Side-chain substitutions in a minibinder for a Streptomyces phosphopantetheinyl transferase

The target is a 4'-phosphopantetheinyl transferase from Streptomyces.

Target sequence: MFAPGRAASISHSAGIAVAVARGADGELPLGCDLELRPLPRAAALLVLRADEEPLLAVWSVTALFSAKESAWKALAVTDGGLRDLRASSCGDELRVGLRVDPARAVGVRVVHVGAAGVFSYVTGRDTVPG

Starting binder sequence: MKNRKYKVDAADPETAKAVYDLIEAAIEMVDEDDVFIISAKDKKGRTHLIEVSRKDGEVTIVIH

Computed backbone of the complex, before any changes:
Amino acid sequence: MFAPGRAASISHSAGIAVAVARGADGELPLGCDLELRPLPRAAALLVLRADEEPLLAVWSVTALFSAKESAWKALAVTDGGLRDLRASSCGDELRVGLRVDPARAVGVRVVHVGAAGVFSYVTGRDTVPG
Amino acid sequence: MKNRKYKVDAADPETAKAVYDLIEAAIEMVDEDDVFIISAKDKKGRTHLIEVSRKDGEVTIVIH
Repeated sequence: MFAPGRAASISHSAGIAVAVARGADGELPLGCDLELRPLPRAAALLVLRADEEPLLAVWSVTALFSAKESAWKALAVTDGGLRDLRASSCGDELRVGLRVDPARAVGVRVVHVGAAGVFSYVTGRDTVPG
Repeated sequence: MKNRKYKVDAADPETAKAVYDLIEAAIEMVDEDDVFIISAKDKKGRTHLIEVSRKDGEVTIVIH
């Protein structure tokens, strides 16, 4: 499952697939997610914990779900679920990290696509410790 | 603002819109080392690949 320094991340939804590829020598985390169908608000119970509820004032459930899926892939998490990640706003992006090890975090950009969908991907530049 | 010299052949208008939105996002987001690849099916179920990349500040869109 683990793939340190992965060059690509793939996601698909409703007959569309997207992949983001980055140079392997960069060793940057990579992940993306495409969600063309919006999630119902009730899905927030499966994605977020109480400390993330204020994010819903700015971010849709669909955006938060997608950002956590992208981060899940980039952090190469194999156990647990999306509630084990913590999201926070970072400018116009999200920062998503592990609750058990908050230093392991990535930045995620979310854009609107289609009528009510989103595309998210991990940005390597905002989250790579210098 | 819009520098399109490409046409997306998609199965339906909703899919086409989503693909165009993804291309626009990729144009705004790609760095010199990134490549965005978008795949979508046309009316006959054929898969088309669209690559978006940036080199020397210029965005290149390649449709296969």

All structures and binding effects described here are computed, and none has been measured.

The first design, F36K, puts lysine in place of a phenylalanine on the binder's first strand that rests against target Val20 and Phe119. Carrying F36K, the binder is predicted to interact far more weakly than the parent sequence, the best design so far, on which each new one is built. No reliable complex emerges, probably because a charged, flexible chain is a poor substitute for a ring on this nonpolar patch.

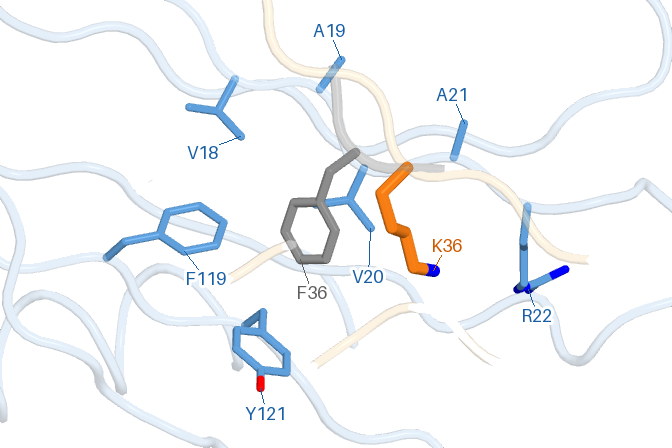
F36K beside target Val20 and Phe119, with the old side chain in gray, the new one in orange and target residues in blue. Throughout, dashed lines are the polar contacts of just the one model drawn; the text follows the consensus of the predictions, so the two can differ.

L22M alters a leucine on the binder's first helix that nestles among target Val18, Leu34, Val113 and Phe119. When L22M is applied, contact with the target should weaken. Methionine reaches the same residues, and binder Ala18 gains contact with target Leu36, so the contacts do not explain the loss. Branched leucine may simply fit with less ordering of its side chain.

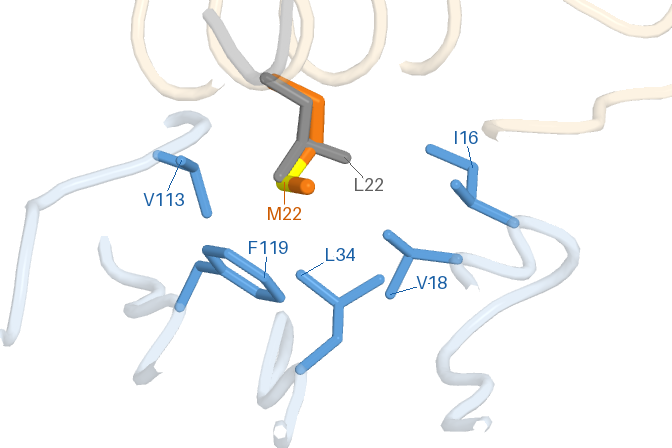
L22M among target Val18, Leu34, Val113 and Phe119.

D21L replaces a helix aspartate that leans on target Val113 and hydrogen-bonds to the backbone of target Gly114. The D21L variant shows reduced predicted binding. Leucine keeps the Val113 contact but cannot form the hydrogen bond, and binder Lys17 also leaves target Gly114. The missing polar anchor is the likely cost.

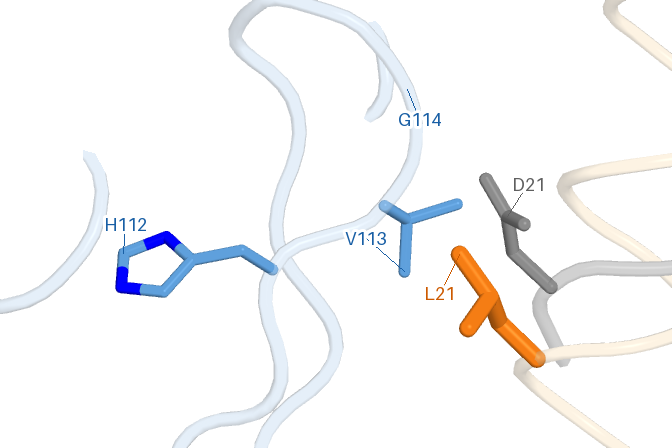
D21L near target Val113 and Gly114.

A18Y/L22F/D31L/S39N changes Leu22 along with binder Ala18, which grazes target Ile16, Leu36, Val113 and Gly114; Asp31, a loop residue without a steady partner; and Ser39, whose backbone pairs with target Ala17. This form of the binder is expected to grip much less tightly. Tyr18 presses on the residues alanine grazed, Leu31 reaches target Tyr121 and Thr123, and Asn39 keeps the pairing, but Phe22 loses target Leu34 and Val113. The new rings may keep the helix from seating, though no substitution is isolated.

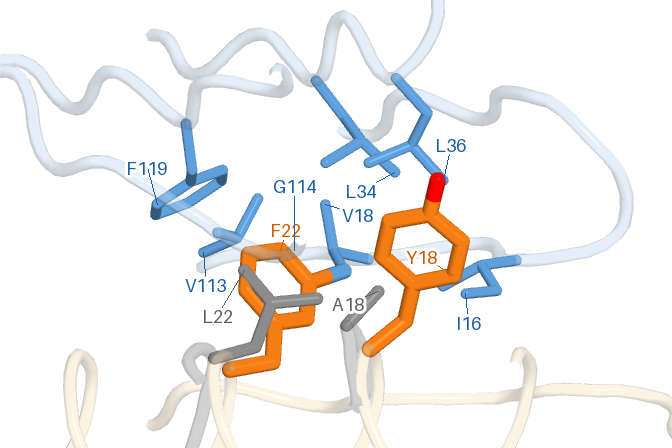
L22F and A18Y with target Ile16, Leu34, Leu36, Val113 and Phe119.

A18L/L22Q/D34Y/I37K revisits helix positions 18 and 22 and alters binder Asp34, which forms a salt bridge with target Arg22, and Ile37, whose backbone pairs with target Ala19. When these are introduced into the parent sequence, predicted binding is greatly weakened. The binder finds no dependable placement. A polar amide in the nonpolar pocket and removal of the bridging acid are both plausible causes.

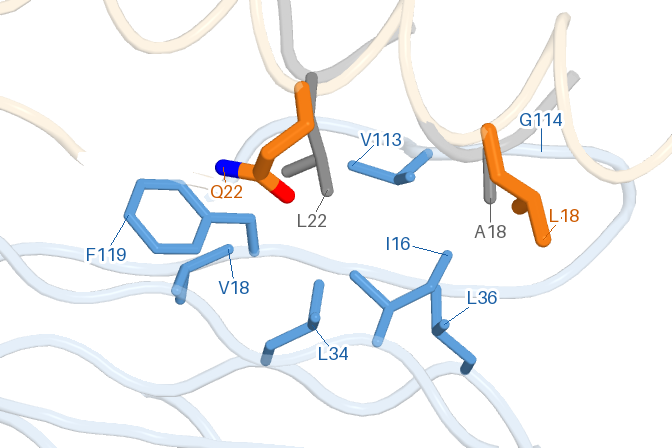
L22Q and A18L with target Ile16, Val18, Leu34 and Phe119.

T15V exchanges a hydroxyl for a methyl on a helix threonine that touches target Ile16. If the binder undergoes T15V, its complex is expected to form less readily. Valine still touches Ile16, so the contacts offer no explanation.

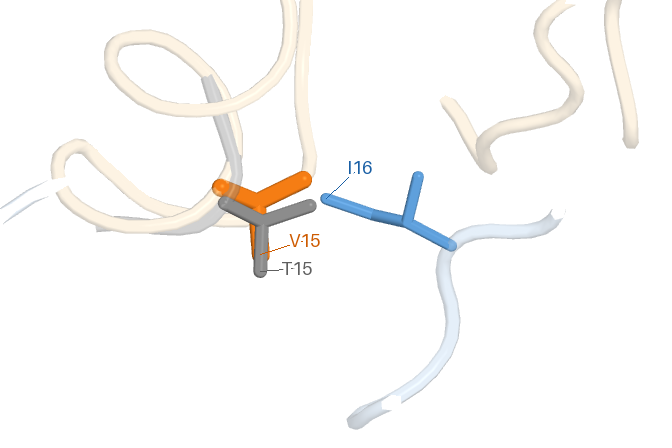
T15V next to target Ile16.

I37V trims a methyl group from the binder strand residue that is hydrogen-bonded, backbone to backbone, with target Ala19. Carrying I37V, the binder forms a modelled interaction stronger than that of the parent sequence. Valine keeps the same pairing and, like isoleucine, suits a strand, leaving the gain unexplained by its contacts. I37V joins the parent sequence.

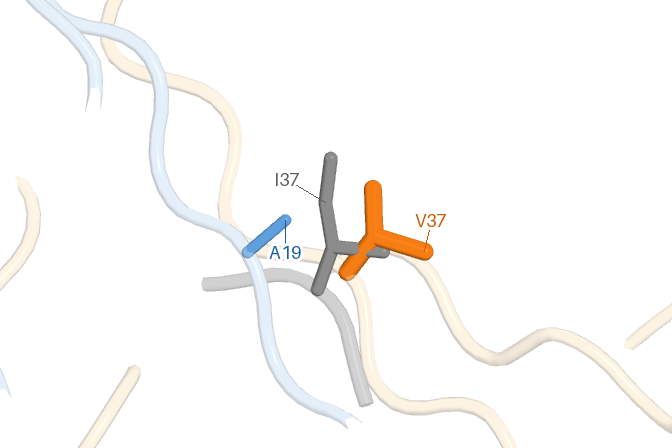
I37V opposite target Ala19.

A18G/L22M/V35I/F36I alters Ala18 and Leu22 in the helix, together with binder Val35, backbone-paired with target Ala21, and Phe36, which now covers target Val18, Val20 and Phe119. When the set is applied, contact with the target should weaken. Ile35 keeps its pairing and reaches target Arg6, but Gly18 only brushes target Ile16, Met22 misses target Leu34, and Ile36 scarcely meets the patch that the ring covered. Binder Asp21 also loses its hydrogen bond, and Glu28 its salt bridge to target Arg109. Thinner nonpolar packing probably contributes.

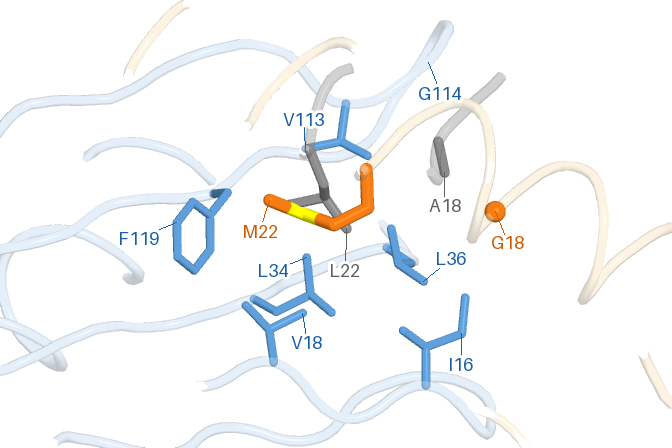
L22M and A18G with target Ile16, Val18, Leu34 and Phe119.

M29I replaces a helix methionine that lies across target Val20, Phe119 and Tyr121. The M29I variant shows reduced binding in the prediction. Isoleucine retains only Tyr121, while binder Ala25 parts from target Phe119 and the Glu28 salt bridge disappears. Methionine's long, unbranched chain apparently reaches where a shorter, branched one cannot.

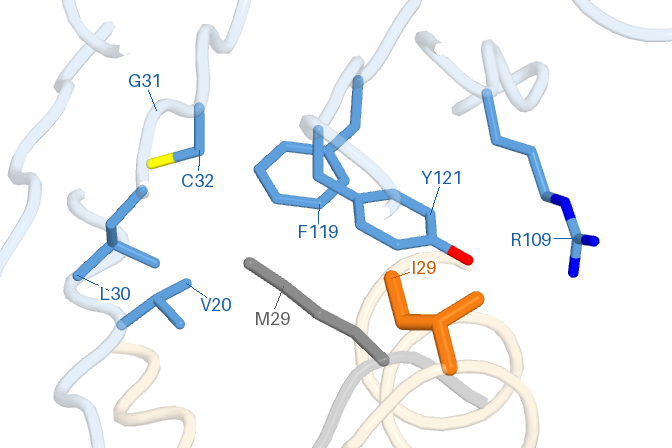
M29I facing target Val20, Phe119 and Tyr121.

S39A removes the hydroxyl from the binder serine paired with target Ala17. The S39A form is predicted to grip the target about as tightly as before. Alanine preserves the pairing, which uses main-chain atoms, so the hydroxyl appears dispensable. The parent sequence nevertheless keeps Ser39.

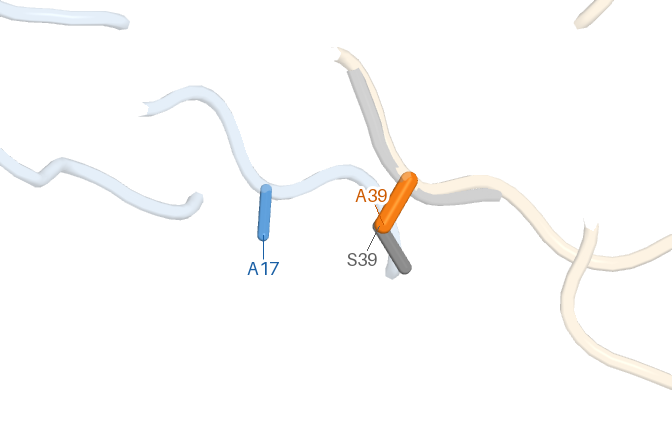
S39A opposite target Ala17.

L22F/D31S/F36Y/I38L changes the binder's closely packed Leu22 and Phe36, plus Asp31, which now skims target Arg22 and Leu28, and Ile38, which skims target Ile16, Ala17 and Val18. When these are introduced, computed binding is sharply weakened. No trustworthy complex is obtained. Enlarging residues 22 and 36 together may crowd their shared site around target Val18 and Phe119.

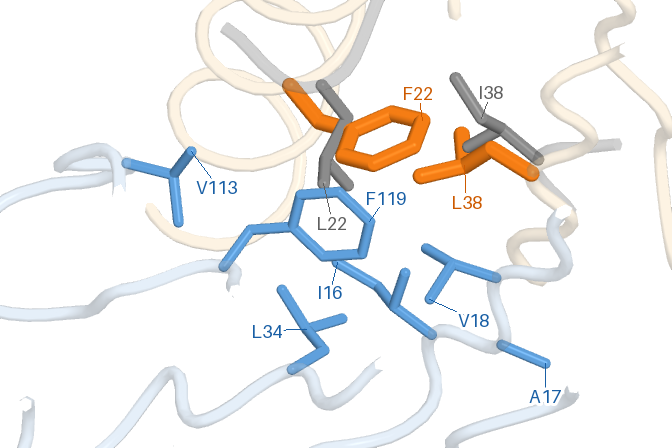
L22F and I38L with target Ile16, Val18, Leu34 and Phe119.

D21L/L22Y/D31N/S39A alters the binder's hydrogen bond partner for target Gly114, the pocket leucine beside it, the lightly engaged Asp31 and the backbone-paired Ser39. If the binder undergoes these substitutions, its complex should form far less readily. The prediction settles on no convincing arrangement. D21L is already unfavorable alone, and tyrosine probably adds unwelcome bulk and polarity to the pocket.

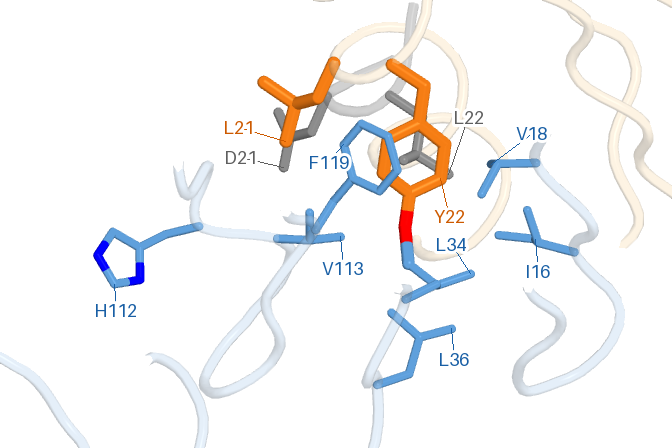
L22Y and D21L with target Val18, Leu34, Val113 and Phe119.

E28F/M29Q/F36Y/S39Y replaces binder Glu28, the salt bridge partner of target Arg109, along with Met29 and Phe36, both against target Val20 and Phe119, and the backbone-paired Ser39. Carrying these, the binder makes a weaker predicted interaction than the parent sequence. Phe28 merely grazes target Arg109 and Tyr121, and Gln29 hydrogen-bonds to that tyrosine but leaves Val20 and Phe119. Tyr36 loses target Val18, while Tyr39 stays paired. Gains elsewhere, including binder Val37 against target Phe2, seemingly fail to repay the lost bridge and packing.

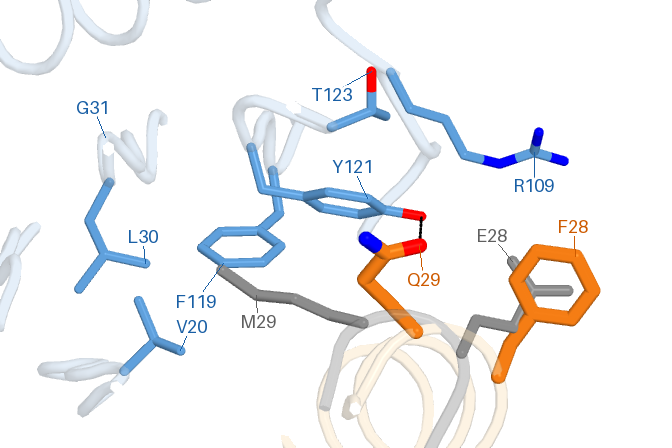
M29Q and E28F with target Val20, Arg109, Phe119 and Tyr121.

F36Y alone adds a hydroxyl to the binder ring that covers target Val18, Val20 and Phe119. When F36Y is applied, contact with the target should weaken greatly. Tyrosine touches the same residues, although binder Ala25 loses target Phe119. The hydroxyl may be hard to accommodate in nonpolar surroundings, but the previous design also contains it and suffers less, so the penalty seems to depend on context.

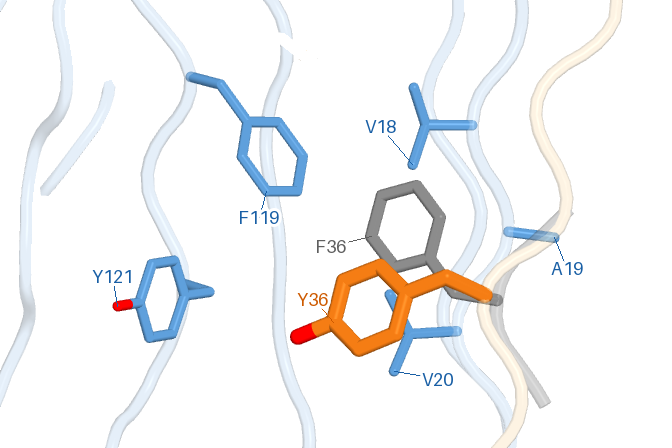
F36Y against target Val18, Val20 and Phe119.

K17R/D21V/M29G/F36I changes binder Lys17 and Asp21, both in contact with target Gly114, and Met29 and Phe36, which share target Val20 and Phe119. This variant shows greatly reduced predicted binding. Arg17 has no lasting partner, Val21 lacks the hydrogen bond, Gly29 hardly reaches the target, and Ile36 holds only target Val20. Binder Leu22 also loses target Val113. The combined loss of packing and a polar anchor probably accounts for the decline.

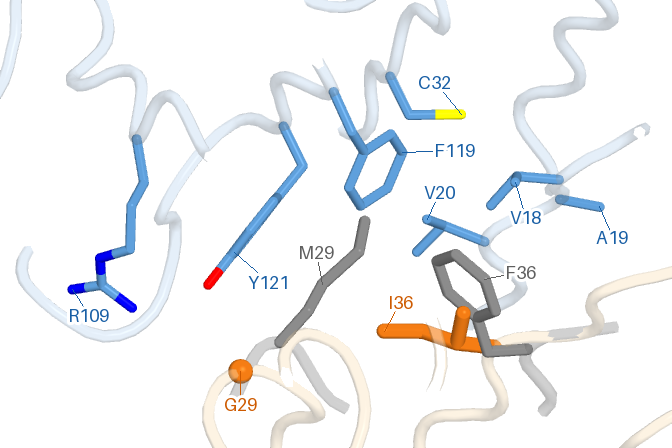
M29G and F36I with target Val20, Phe119 and Tyr121.

D12N/D33G/V37I/K43R alters binder Asp12 and Lys43, loop residues with no steady target contact; Asp33, lightly touching target Ala21, Arg22 and Gly23; and Val37, paired with target Ala19. This form is expected to grip about as tightly as the parent sequence. The loop positions remain unengaged, Gly33 stays peripheral and Ile37 keeps the pairing. Restoring isoleucine brings no evident cost here, so valine's earlier advantage may be offset or depend on context. None of these substitutions is retained.

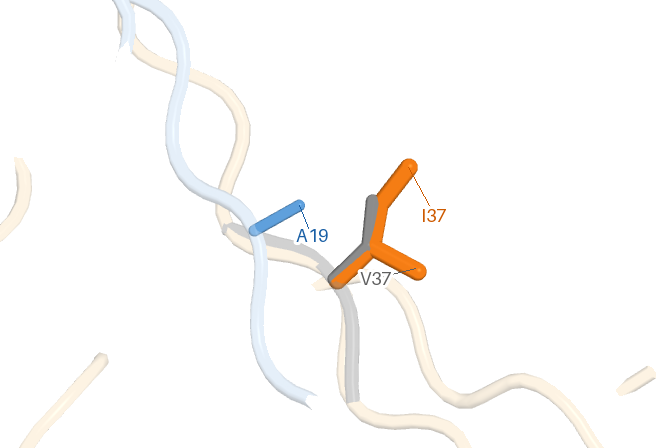
V37I opposite target Ala19.

D21E/V30I/S39A/H48R lengthens the binder acid that touches target Val113 and bonds to Gly114, changes the backbone-paired Ser39, and replaces Val30 and His48, neither in steady contact with the target. When these are introduced into the parent sequence, predicted binding is improved. Glu21 keeps aspartate's interactions, Ile30 brushes target Val20, Ala39 stays paired and Arg48 remains unengaged. Glutamate suits a helix better than aspartate and may help, but only S39A has been tried alone, with little effect, so the source of the gain is unresolved. All four are carried forward.

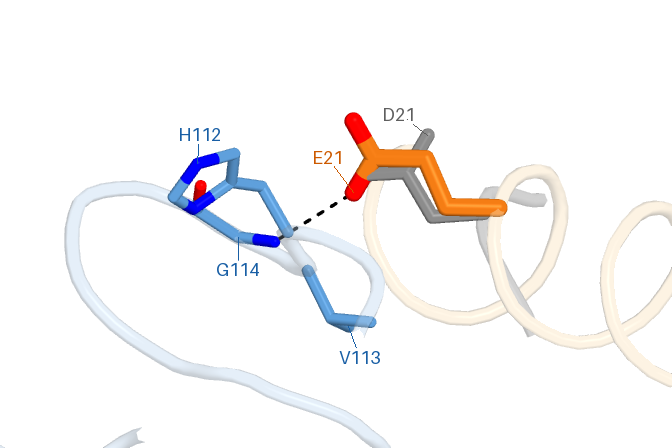
D21E near target Val113 and Gly114.

M29F/D34Y/V37I/I38E replaces binder Met29, lying on target Val20, Phe119 and Tyr121; Asp34, bonded to target Arg22 and Gly23; Val37, paired with target Ala19; and Ile38, loosely beside target Ile16 through Val18. If the binder undergoes these changes, its complex is predicted to form much less readily. The binder shifts, and Phe29 meets target Arg109, Val111 and Tyr121. Tyr34 and Glu38 pair with target Ala21 and Ala17, while Ile37 loses its pairing, suggesting a slipped strand register. That slip and the lost salt bridges at binder positions 28 and 34 are likely contributors.

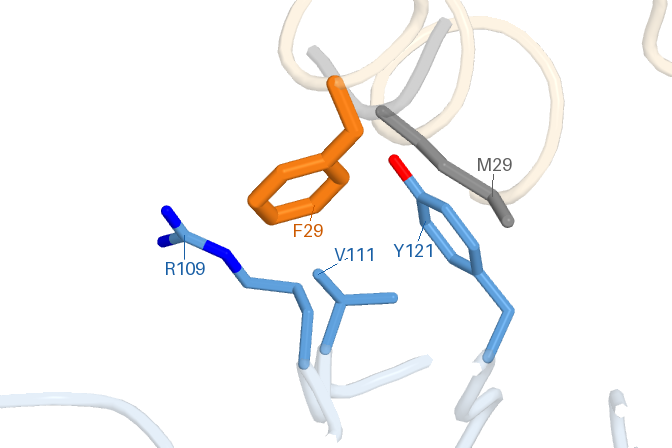
M29F with target Arg109, Val111 and Tyr121, the old binder laid onto the new pose.

A18L/E21A/D33E/I38A changes binder Ala18 and Ile38, both in light contact near target Ile16; Glu21, bonded to target Gly114; and Asp33, whose backbone now hydrogen-bonds to target Arg6. Carrying these, the binder forms a far weaker modelled interaction than the parent sequence. Leu18 settles against target Ile16, Leu36 and Val113, but Ala21 and Glu33 lose the hydrogen bonds, and Ala38 remains marginal. Binder Glu28 also releases target Arg109 and Tyr121. Added bulk at position 18 apparently cannot replace these polar links and may displace the helix.

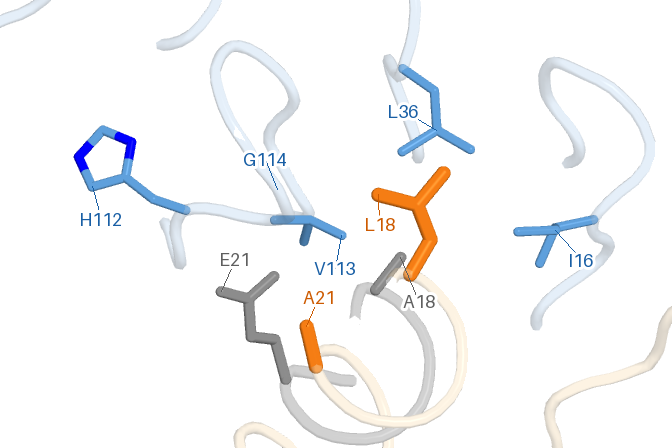
A18L and E21A with target Ile16, Leu36, Val113 and Gly114.

The best design overall is D21E/V30I/I37V/S39A/H48R, which has a confidently modelled interface and is predicted to bind better than the starting binder.

Final binder sequence: MKNRKYKVDAADPETAKAVYELIEAAIEMIDEDDVFVIAAKDKKGRTRLIEVSRKDGEVTIVIH

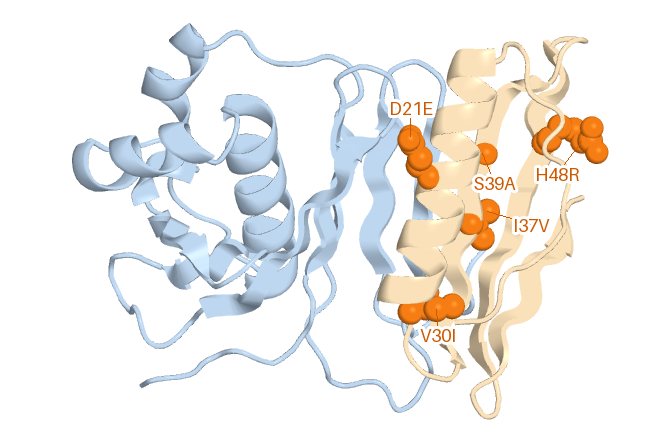
The whole final complex, with the target pale blue, the binder pale orange and the side chains that differ from the start as orange spheres.

For this target, the predictions favor a strand paired with the target's own and a helix laid over the adjoining nonpolar surface. Binder positions 35, 37 and 39 bond through their backbones to target Ala21, Ala19 and Ala17, with valine preferred at 37 when tested alone and either serine or alanine acceptable at 39. The nonpolar center calls for leucine at 22, methionine at 29 and phenylalanine at 36, all converging with binder Ala25 on target Phe119. Even conservative replacements at 22, 29 and 36 lower predicted binding, and threonine is preferred to valine at 15.

Around this center, the predictions favor acids: at binder position 21 for the backbone of target Gly114, at 28 for target Arg109 and Tyr121, and at 34 for target Arg22, although the evidence for the latter two positions comes from combined substitutions. They disfavor charge or a hydroxyl at 36, a nonpolar residue at 21 and, less certainly, larger side chains at 18 or rings and polar groups at 22.